Q: The target is a bacterial DUF6948 domain-containing protein: MTTQQQENQQGRPVLVTTAHRGVFFGYANATDGETITLTRARLCVYWSPKLRGFMGLAAHGPDADCRIGPAADITLRAITSVVEVAAEAVARFEAAPWR

The starting antibody Fv, numbered sequentially along each chain, is: VH: EVQLVESGGGLVQPGGSLRLSCAASGFTFSSYTMNWVRQAPGKGLEWVGEIYNSGHESTTHYAESVKGRFTISRDDSKNSLYLQMNSLKTEDTAVYYCARDDYEDDGFDFTYSPDAPWGQGTTVTVSS VL: DIVMTQTPLSLSVTPGQPASISCKSSQSLTLFDSDVYLNWVLQKPGQSPQRLIYEASNRASGVPDRFSGSGSGTDFTLKISRVEAEDVGVYYCMQDLSKQTFGQGTKLEIK

Structure prediction before any mutation:
Amino acid sequence: MTTQQQENQQGRPVLVTTAHRGVFFGYANATDGETITLTRARLCVYWSPKLRGFMGLAAHGPDADCRIGPAADITLRAITSVVEVAAEAVARFEAAPWR
Amino acid sequence: EVQLVESGGGLVQPGGSLRLSCAASGFTFSSYTMNWVRQAPGKGLEWVGEIYNSGHESTTHYAESVKGRFTISRDDSKNSLYLQMNSLKTEDTAVYYCARDDYEDDGFDFTYSPDAPWGQGTTVTVSS
Amino acid sequence: DIVMTQTPLSLSVTPGQPASISCKSSQSLTLFDSDVYLNWVLQKPGQSPQRLIYEASNRASGVPDRFSGSGSGTDFTLKISRVEAEDVGVYYCMQDLSKQTFGQGTKLEIK
Repeated sequence: MTTQQQENQQGRPVLVTTAHRGVFFGYANATDGETITLTRARLCVYWSPKLRGFMGLAAHGPDADCRIGPAADITLRAITSVVEVAAEAVARFEAAPWR
Repeated sequence: EVQLVESGGGLVQPGGSLRLSCAASGFTFSSYTMNWVRQAPGKGLEWVGEIYNSGHESTTHYAESVKGRFTISRDDSKNSLYLQMNSLKTEDTAVYYCARDDYEDDGFDFTYSPDAPWGQGTTVTVSS
Repeated sequence: DIVMTQTPLSLSVTPGQPASISCKSSQSLTLFDSDVYLNWVLQKPGQSPQRLIYEASNRASGVPDRFSGSGSGTDFTLKISRVEAEDVGVYYCMQDLSKQTFGQGTKLEIK
């Protein structure tokens, strides 16, 4: 399967922000609605200031100073942004241990 | 005006302990990562360690040369940064500087603010 | 830890002439083609260190435009287009991607 076909089967990797300042990494099949359903979503509890904000978290992915929660499927409401996650960052999110 | 003022240096014997302080003013102290940097006589700058702000869980990191002997802490209510130095060695003799990070970061919002001066330093001498 | 190597370690320059200092890191300091974790610090004789350059190429407040930084990845350069007497001191590169580490310093003197 190609990378695009693999993303379609798994959904597209995104970082989603919410009105209560929540930040979630997960996989979405649709990103154009007022809500978003994510599979294997992980709450980004906190992240290193070295990443220079949540946009840097999406671009770089978590390091050892980040806490990334366990995976669950979720439908988020009151979303404020959907950020594309860089391929290297996806690998780091997937490798991040649950703590 | 942004200011950092170190204090607490002095003469101490090997194996002893000393606590350094850094008083901060002119900025929102609780929103910045803080660092300790030292300079041995006639030598270059050596990073000692860092402490994140509470939005980043006040995580600390240390240079290998001091890990296990030095502890960095902060008291945001007093705008103060501390360095507790235990099991001191003659190699720890240096001028100790505190330095503010270039970024204000409240855990979510991120703002570049690069112009904090370093403090004047406080001298630690570890000698018999 | 990320190792920072400066060359030269000492530089003697006639006033008005250019100077160039190289800094190499053991790992890339550039993330995603835009975020750079390389800084230049100057310590003038008898003074505390001061920031010169952040993010490889941006001058700190009050730094004259004769100072310029460049580079990406593992190779960085600080240039002074016309050295002046007040530029004497020790120049350090420093990375802040993972902990912090300083280069050995480059002592700039006027001949």

A: Every structure and every effect on binding described here comes from computation rather than measurement.

Q: The first trial is heavy Y52S, in CDR-H2. What happens?

A: The variant is far less likely to bind, by the model. Heavy Tyr52 rests against the target's Pro49 and Asp65 and hydrogen-bonds to that aspartate. With serine, no reliable complex is predicted. Serine keeps a hydroxyl, but probably lacks the reach and surface to stand in for the ring. The starting design remains the parent, on which the next edit is made.

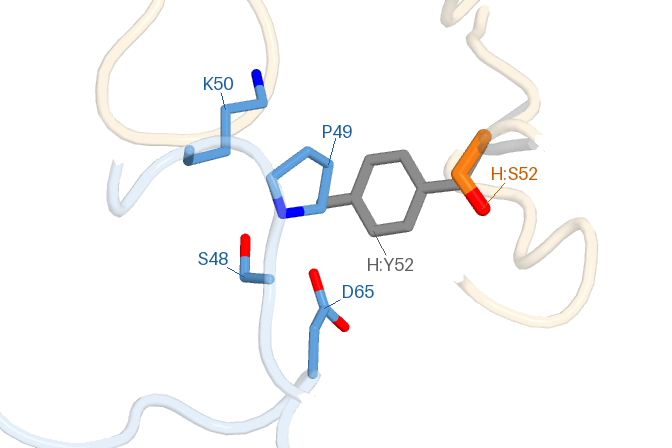
Heavy Y52S is overlaid on the parent's pose near target Pro49 and Asp65, with the old side chain gray, the new one orange and target residues blue. Here and below, any dashes link polar atoms that lie close in one sampled model; the text goes by what most predictions agree on, which may be fewer bonds.

Q: What about light Y37Q, in CDR-L1?

A: The model finds it about as likely to bind as the parent. Light Tyr37 hydrogen-bonds to the backbone of target Lys50 and lies against Arg52, whereas glutamine hydrogen-bonds to Arg52.

The neighbours adjust too. Light Leu31 gains contact with target Leu51, light Phe32 meets target Arg52, and light Asp96 forms a salt bridge with target Lys50. Meanwhile, target Arg52 loses its backbone hydrogen bond with light Val36 and its packing against light Glu55. Gains and losses seem to cancel, and the edit is not kept.

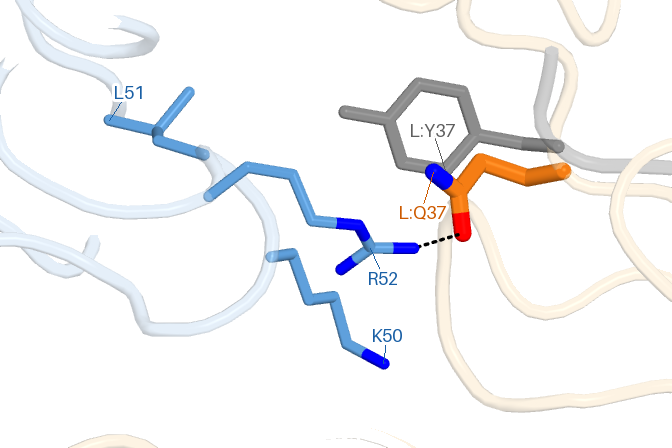
Light Y37Q is shown with target Lys50, Leu51 and Arg52.

Q: How does heavy D109R, in CDR-H3, fare?

A: Binding becomes far less likely in the model. Heavy Asp109 forms a salt bridge with Arg21, on a target strand, and the variant cannot be placed with confidence. Reversing the charge plausibly turns that attraction into repulsion.

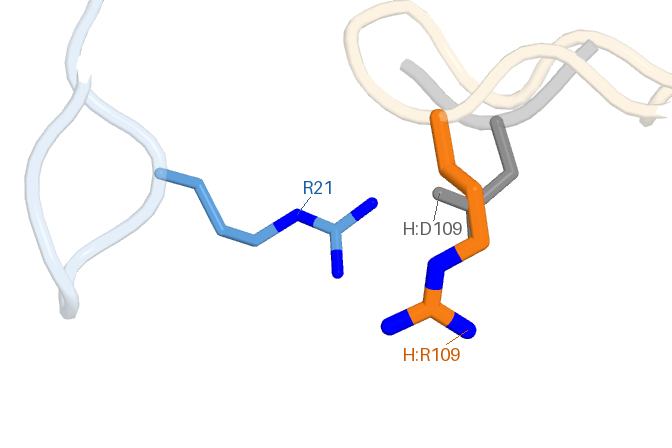
Heavy D109R appears beside target Arg21.

Q: And heavy Y52V?

A: It too is far less likely to bind, by the model, and its position on the target is uncertain. Valine is hydrophobic but short and branched, so it probably cannot cover target Pro49 and Asp65 as the flat ring does.

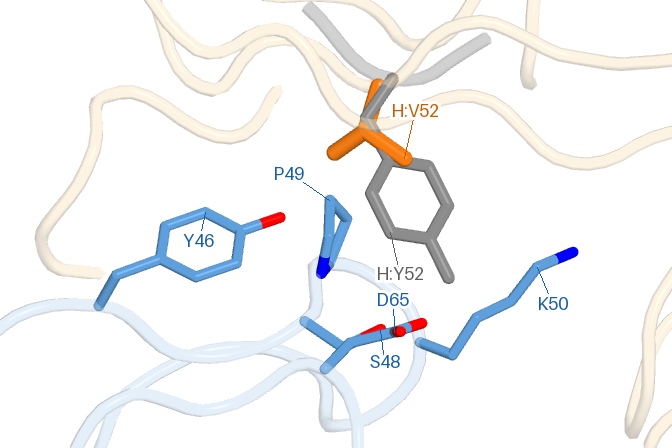
Heavy Y52V is drawn among target Tyr46, Pro49 and Asp65.

Q: What does heavy Y52Q do?

A: The model rates it less likely to bind, though the drop is smaller than with serine or valine. Glutamine's length may replace some of tyrosine's reach toward target Pro49 and Asp65, but there is no dependable structure to confirm that.

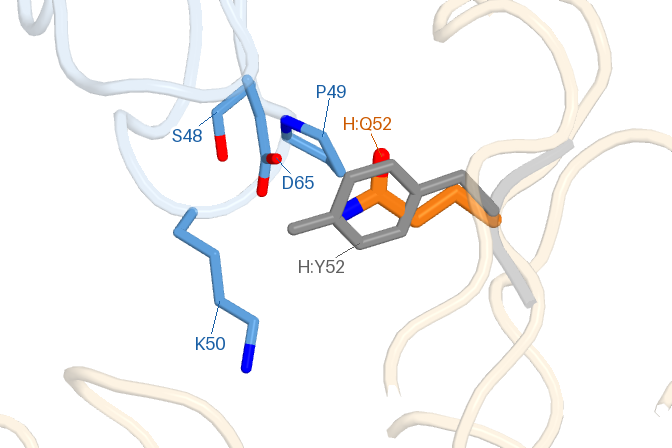
Heavy Y52Q is superimposed on the parent's pose beside target Pro49 and Asp65.

Q: What comes of light L97P, in CDR-L3?

A: This variant is predicted to be far less likely to bind. Light Leu97 only grazes target Lys50, so its own contact explains little, and the variant yields no trustworthy pose. However, nearby light Asp96 and Lys99 make backbone hydrogen bonds with that lysine. Proline restricts the backbone and lacks an amide hydrogen, so it may distort this loop.

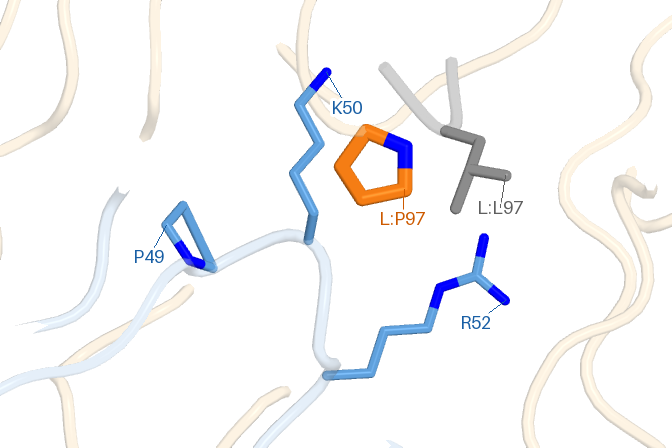
Light L97P is laid onto the parent's pose near target Pro49, Lys50 and Arg52.

Q: Next is heavy F108G, in CDR-H3. What is the result?

A: By the model, binding is far less likely. Heavy Phe108 sits against target Arg21, Val23 and Phe54, where strand and helix residues offer a largely nonpolar surface. Glycine presumably leaves that patch uncovered and loosens the loop, and no convincing complex emerges.

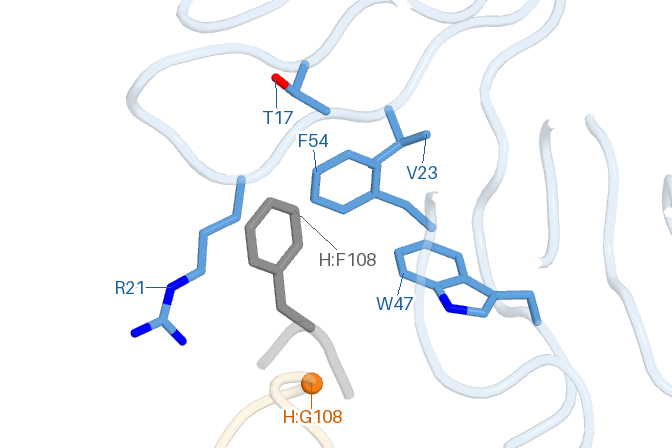
Heavy F108G is shown with target Arg21, Val23 and Phe54.

Q: And light F32G, in CDR-L1?

A: That makes the design more likely to bind, by the model. Light Phe32 leans on target Ala59 and His60, while glycine hardly reaches His60. Lost contact does not itself explain a gain, but the ring may fit awkwardly, or glycine may let the loop settle better. This variant becomes the parent.

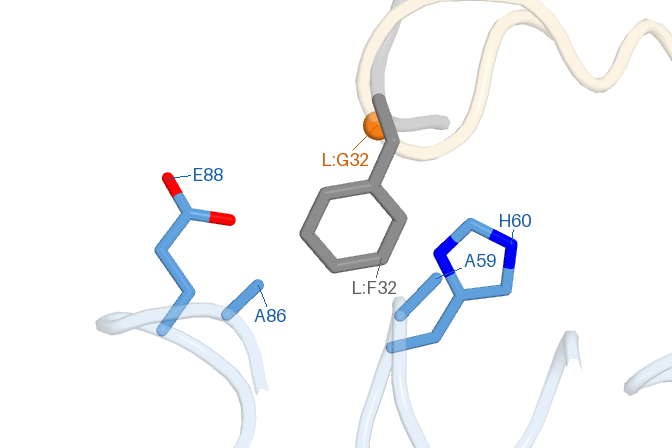
Light F32G appears near target Ala59 and His60.

Q: On that parent, how does heavy F108H do?

A: It comes out less likely to bind in the model. Here heavy Phe108 contacts target Thr17, Arg21, Val23 and Phe54, and histidine retains only Arg21. A smaller, more polar ring appears to suit this patch poorly, so phenylalanine stays.

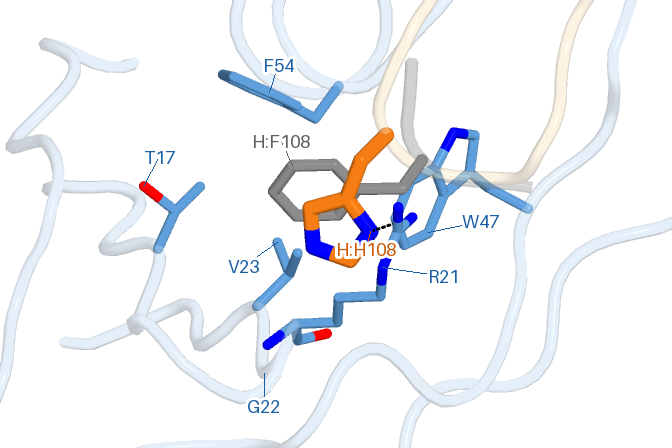
Heavy F108H is drawn with target Thr17, Arg21, Val23 and Phe54.

Q: What happens with heavy H56N, in CDR-H2?

A: The model judges it more likely to bind. Histidine and asparagine both hydrogen-bond to the backbone of target Trp47 and touch Pro49, so the contacts do not explain the difference. The compact amide may make that bond with better geometry. The edit joins light F32G in the parent.

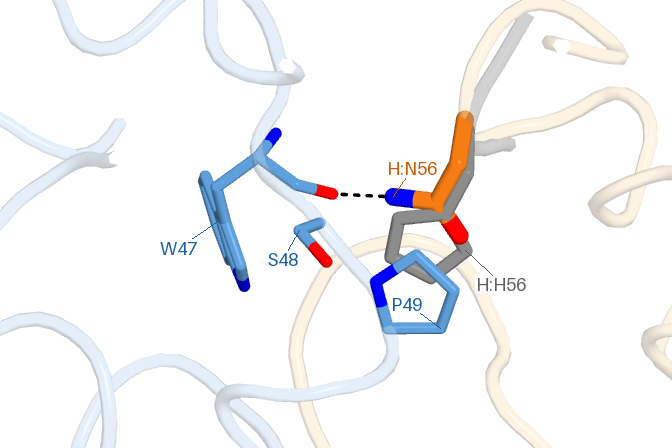
Heavy H56N is shown beside target Trp47, Ser48 and Pro49.

Q: How about heavy D106N, in CDR-H3?

A: Binding is less likely, according to the model. Heavy Asp106 forms a salt bridge with target Arg21, which asparagine merely brushes. Since the two side chains are nearly the same size, the negative charge is probably what matters.

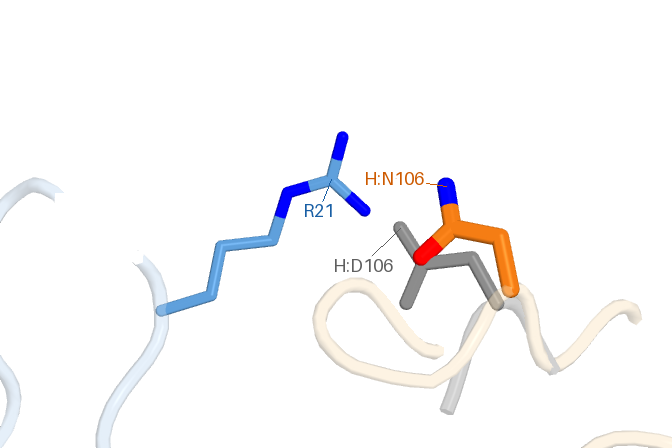
Heavy D106N appears next to target Arg21.

Q: What does heavy Y52S do on the current parent?

A: Once again, the model makes it far less likely to bind. Heavy Tyr52 now touches target Lys50 as well as Pro49 and Asp65, and serine gives no reliable arrangement. The retained edits apparently cannot compensate for losing the ring.

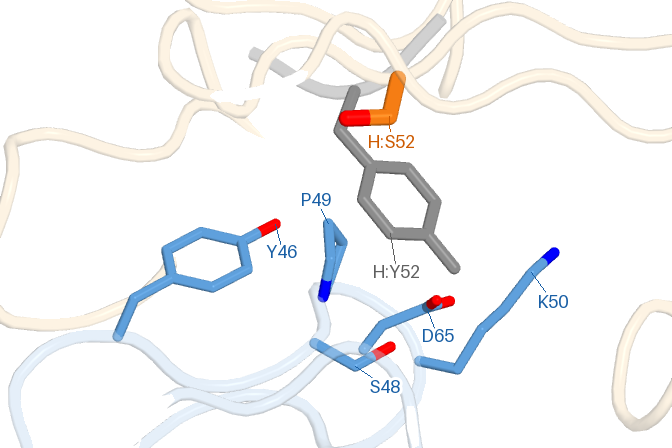
Heavy Y52S is drawn with target Pro49, Lys50 and Asp65.

Q: And heavy Y52T?

A: The design is far less likely to bind, by the model, with no well-defined pose. Threonine combines serine's hydroxyl with valine's shape, and seems likewise too short to span target Pro49, Lys50 and Asp65.

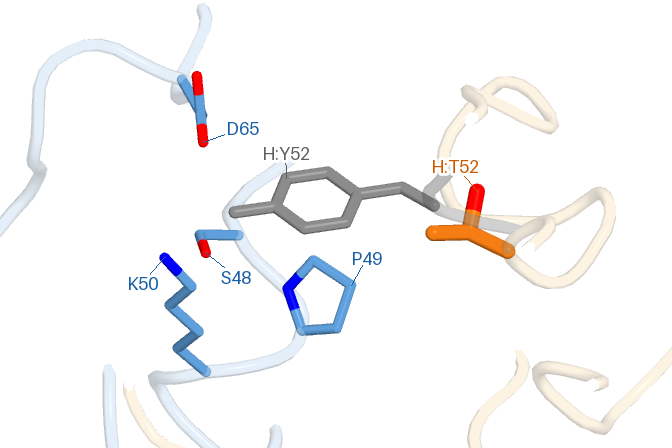
Heavy Y52T is shown among target Ser48, Pro49, Lys50 and Asp65.

Q: Where does heavy N56W leave the design?

A: Less likely to bind than the parent, in the model. Tryptophan spreads over target Tyr46, Trp47 and Pro49, but gives up asparagine's hydrogen bond to the Trp47 backbone. The added surface seems a poor trade for a well-placed polar group, and asparagine stays.

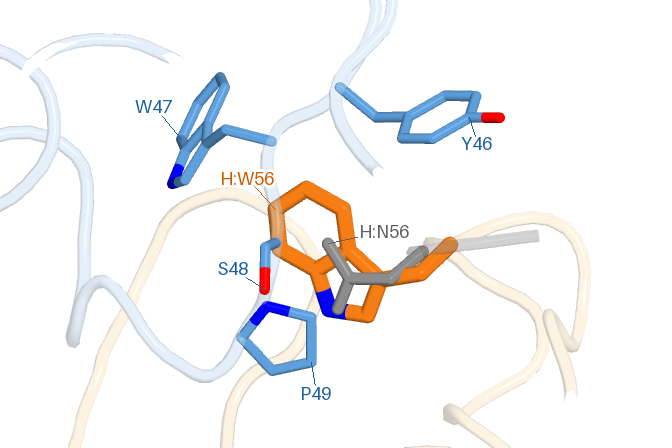
Heavy N56W appears with target Tyr46, Trp47 and Pro49.

Q: What is the effect of heavy Y52F?

A: The modelled likelihood of binding is essentially unchanged. Phenylalanine loses the hydrogen bond to target Asp65 but still lies against Pro49, Lys50 and Asp65, and also meets Ser48. Together with the other edits here, this suggests that the aromatic ring matters much more than the hydroxyl. The parent keeps tyrosine.

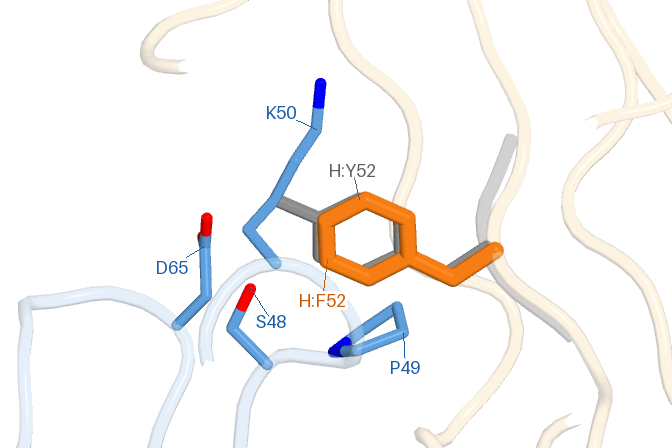
Heavy Y52F is drawn beside target Ser48, Pro49, Lys50 and Asp65.

Q: How does heavy E57G, in CDR-H2, turn out?

A: It is more likely to bind, by the model. Heavy Glu57 rests on Tyr46, in a target loop, and glycine makes only glancing contact there. The contacts alone do not account for the gain. Glycine may relax the binder's loop, or avoid the cost of holding a charge at the interface without a salt bridge. The edit is kept.

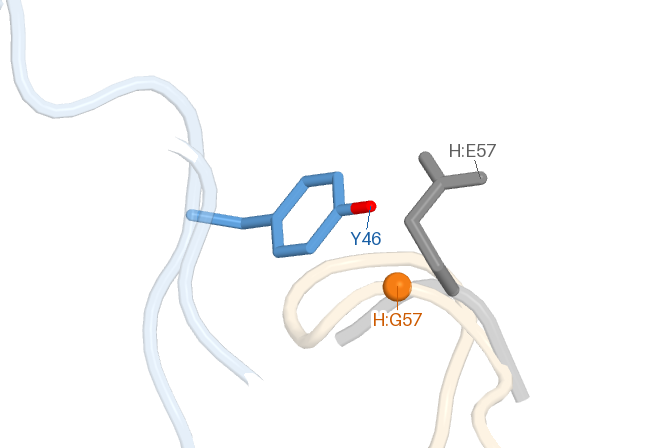
Heavy E57G is shown next to target Tyr46.

Q: Which design ranks best overall?

A: The one carrying light F32G, heavy H56N and heavy E57G. By the model, it is far more likely to bind than the start, and its interface is predicted with confidence.

Its sequence is: VH: EVQLVESGGGLVQPGGSLRLSCAASGFTFSSYTMNWVRQAPGKGLEWVGEIYNSGNGSTTHYAESVKGRFTISRDDSKNSLYLQMNSLKTEDTAVYYCARDDYEDDGFDFTYSPDAPWGQGTTVTVSS VL: DIVMTQTPLSLSVTPGQPASISCKSSQSLTLGDSDVYLNWVLQKPGQSPQRLIYEASNRASGVPDRFSGSGSGTDFTLKISRVEAEDVGVYYCMQDLSKQTFGQGTKLEIK

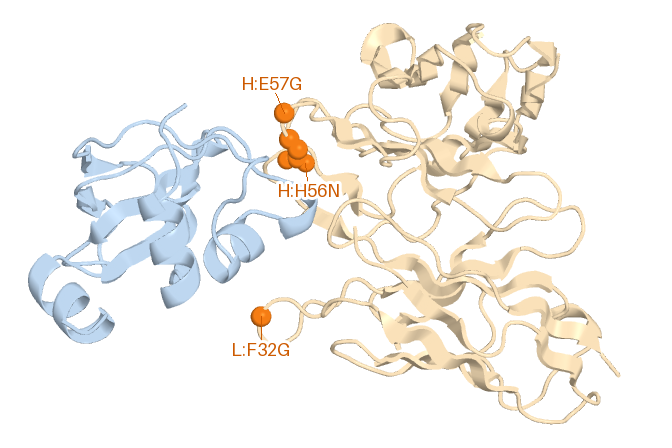
The whole final complex shows the target in pale blue and the binder in pale orange, with side chains that differ from the start as orange spheres.

Q: What does this target want from a binder?

A: The predictions favor an aromatic ring at heavy 52, either tyrosine or phenylalanine, against target Pro49, Lys50 and Asp65. They also favor phenylalanine at heavy 108, over the patch around target Val23 and Phe54, and negative charges at heavy 106 and 109 to pair with target Arg21. Heavy 56 does best with a compact hydrogen-bonding side chain, asparagine, facing the target's Trp47 backbone. Glycine is preferred to the starting residues at light 32 and heavy 57, though it is the only alternative tried at either.

In the best model, target Lys50 is held by a salt bridge to heavy Glu50 and by backbone hydrogen bonds with CDR-L3, while target Arg52 pairs with light Glu55. Light Tyr37 touches both of these target residues, though glutamine serves about as well there.

The predictions argue against nonaromatic residues at heavy 52, a smaller or more polar residue at heavy 108, and neutralizing or reversing the charges facing target Arg21. They also disfavor tryptophan at heavy 56 and proline at light 97.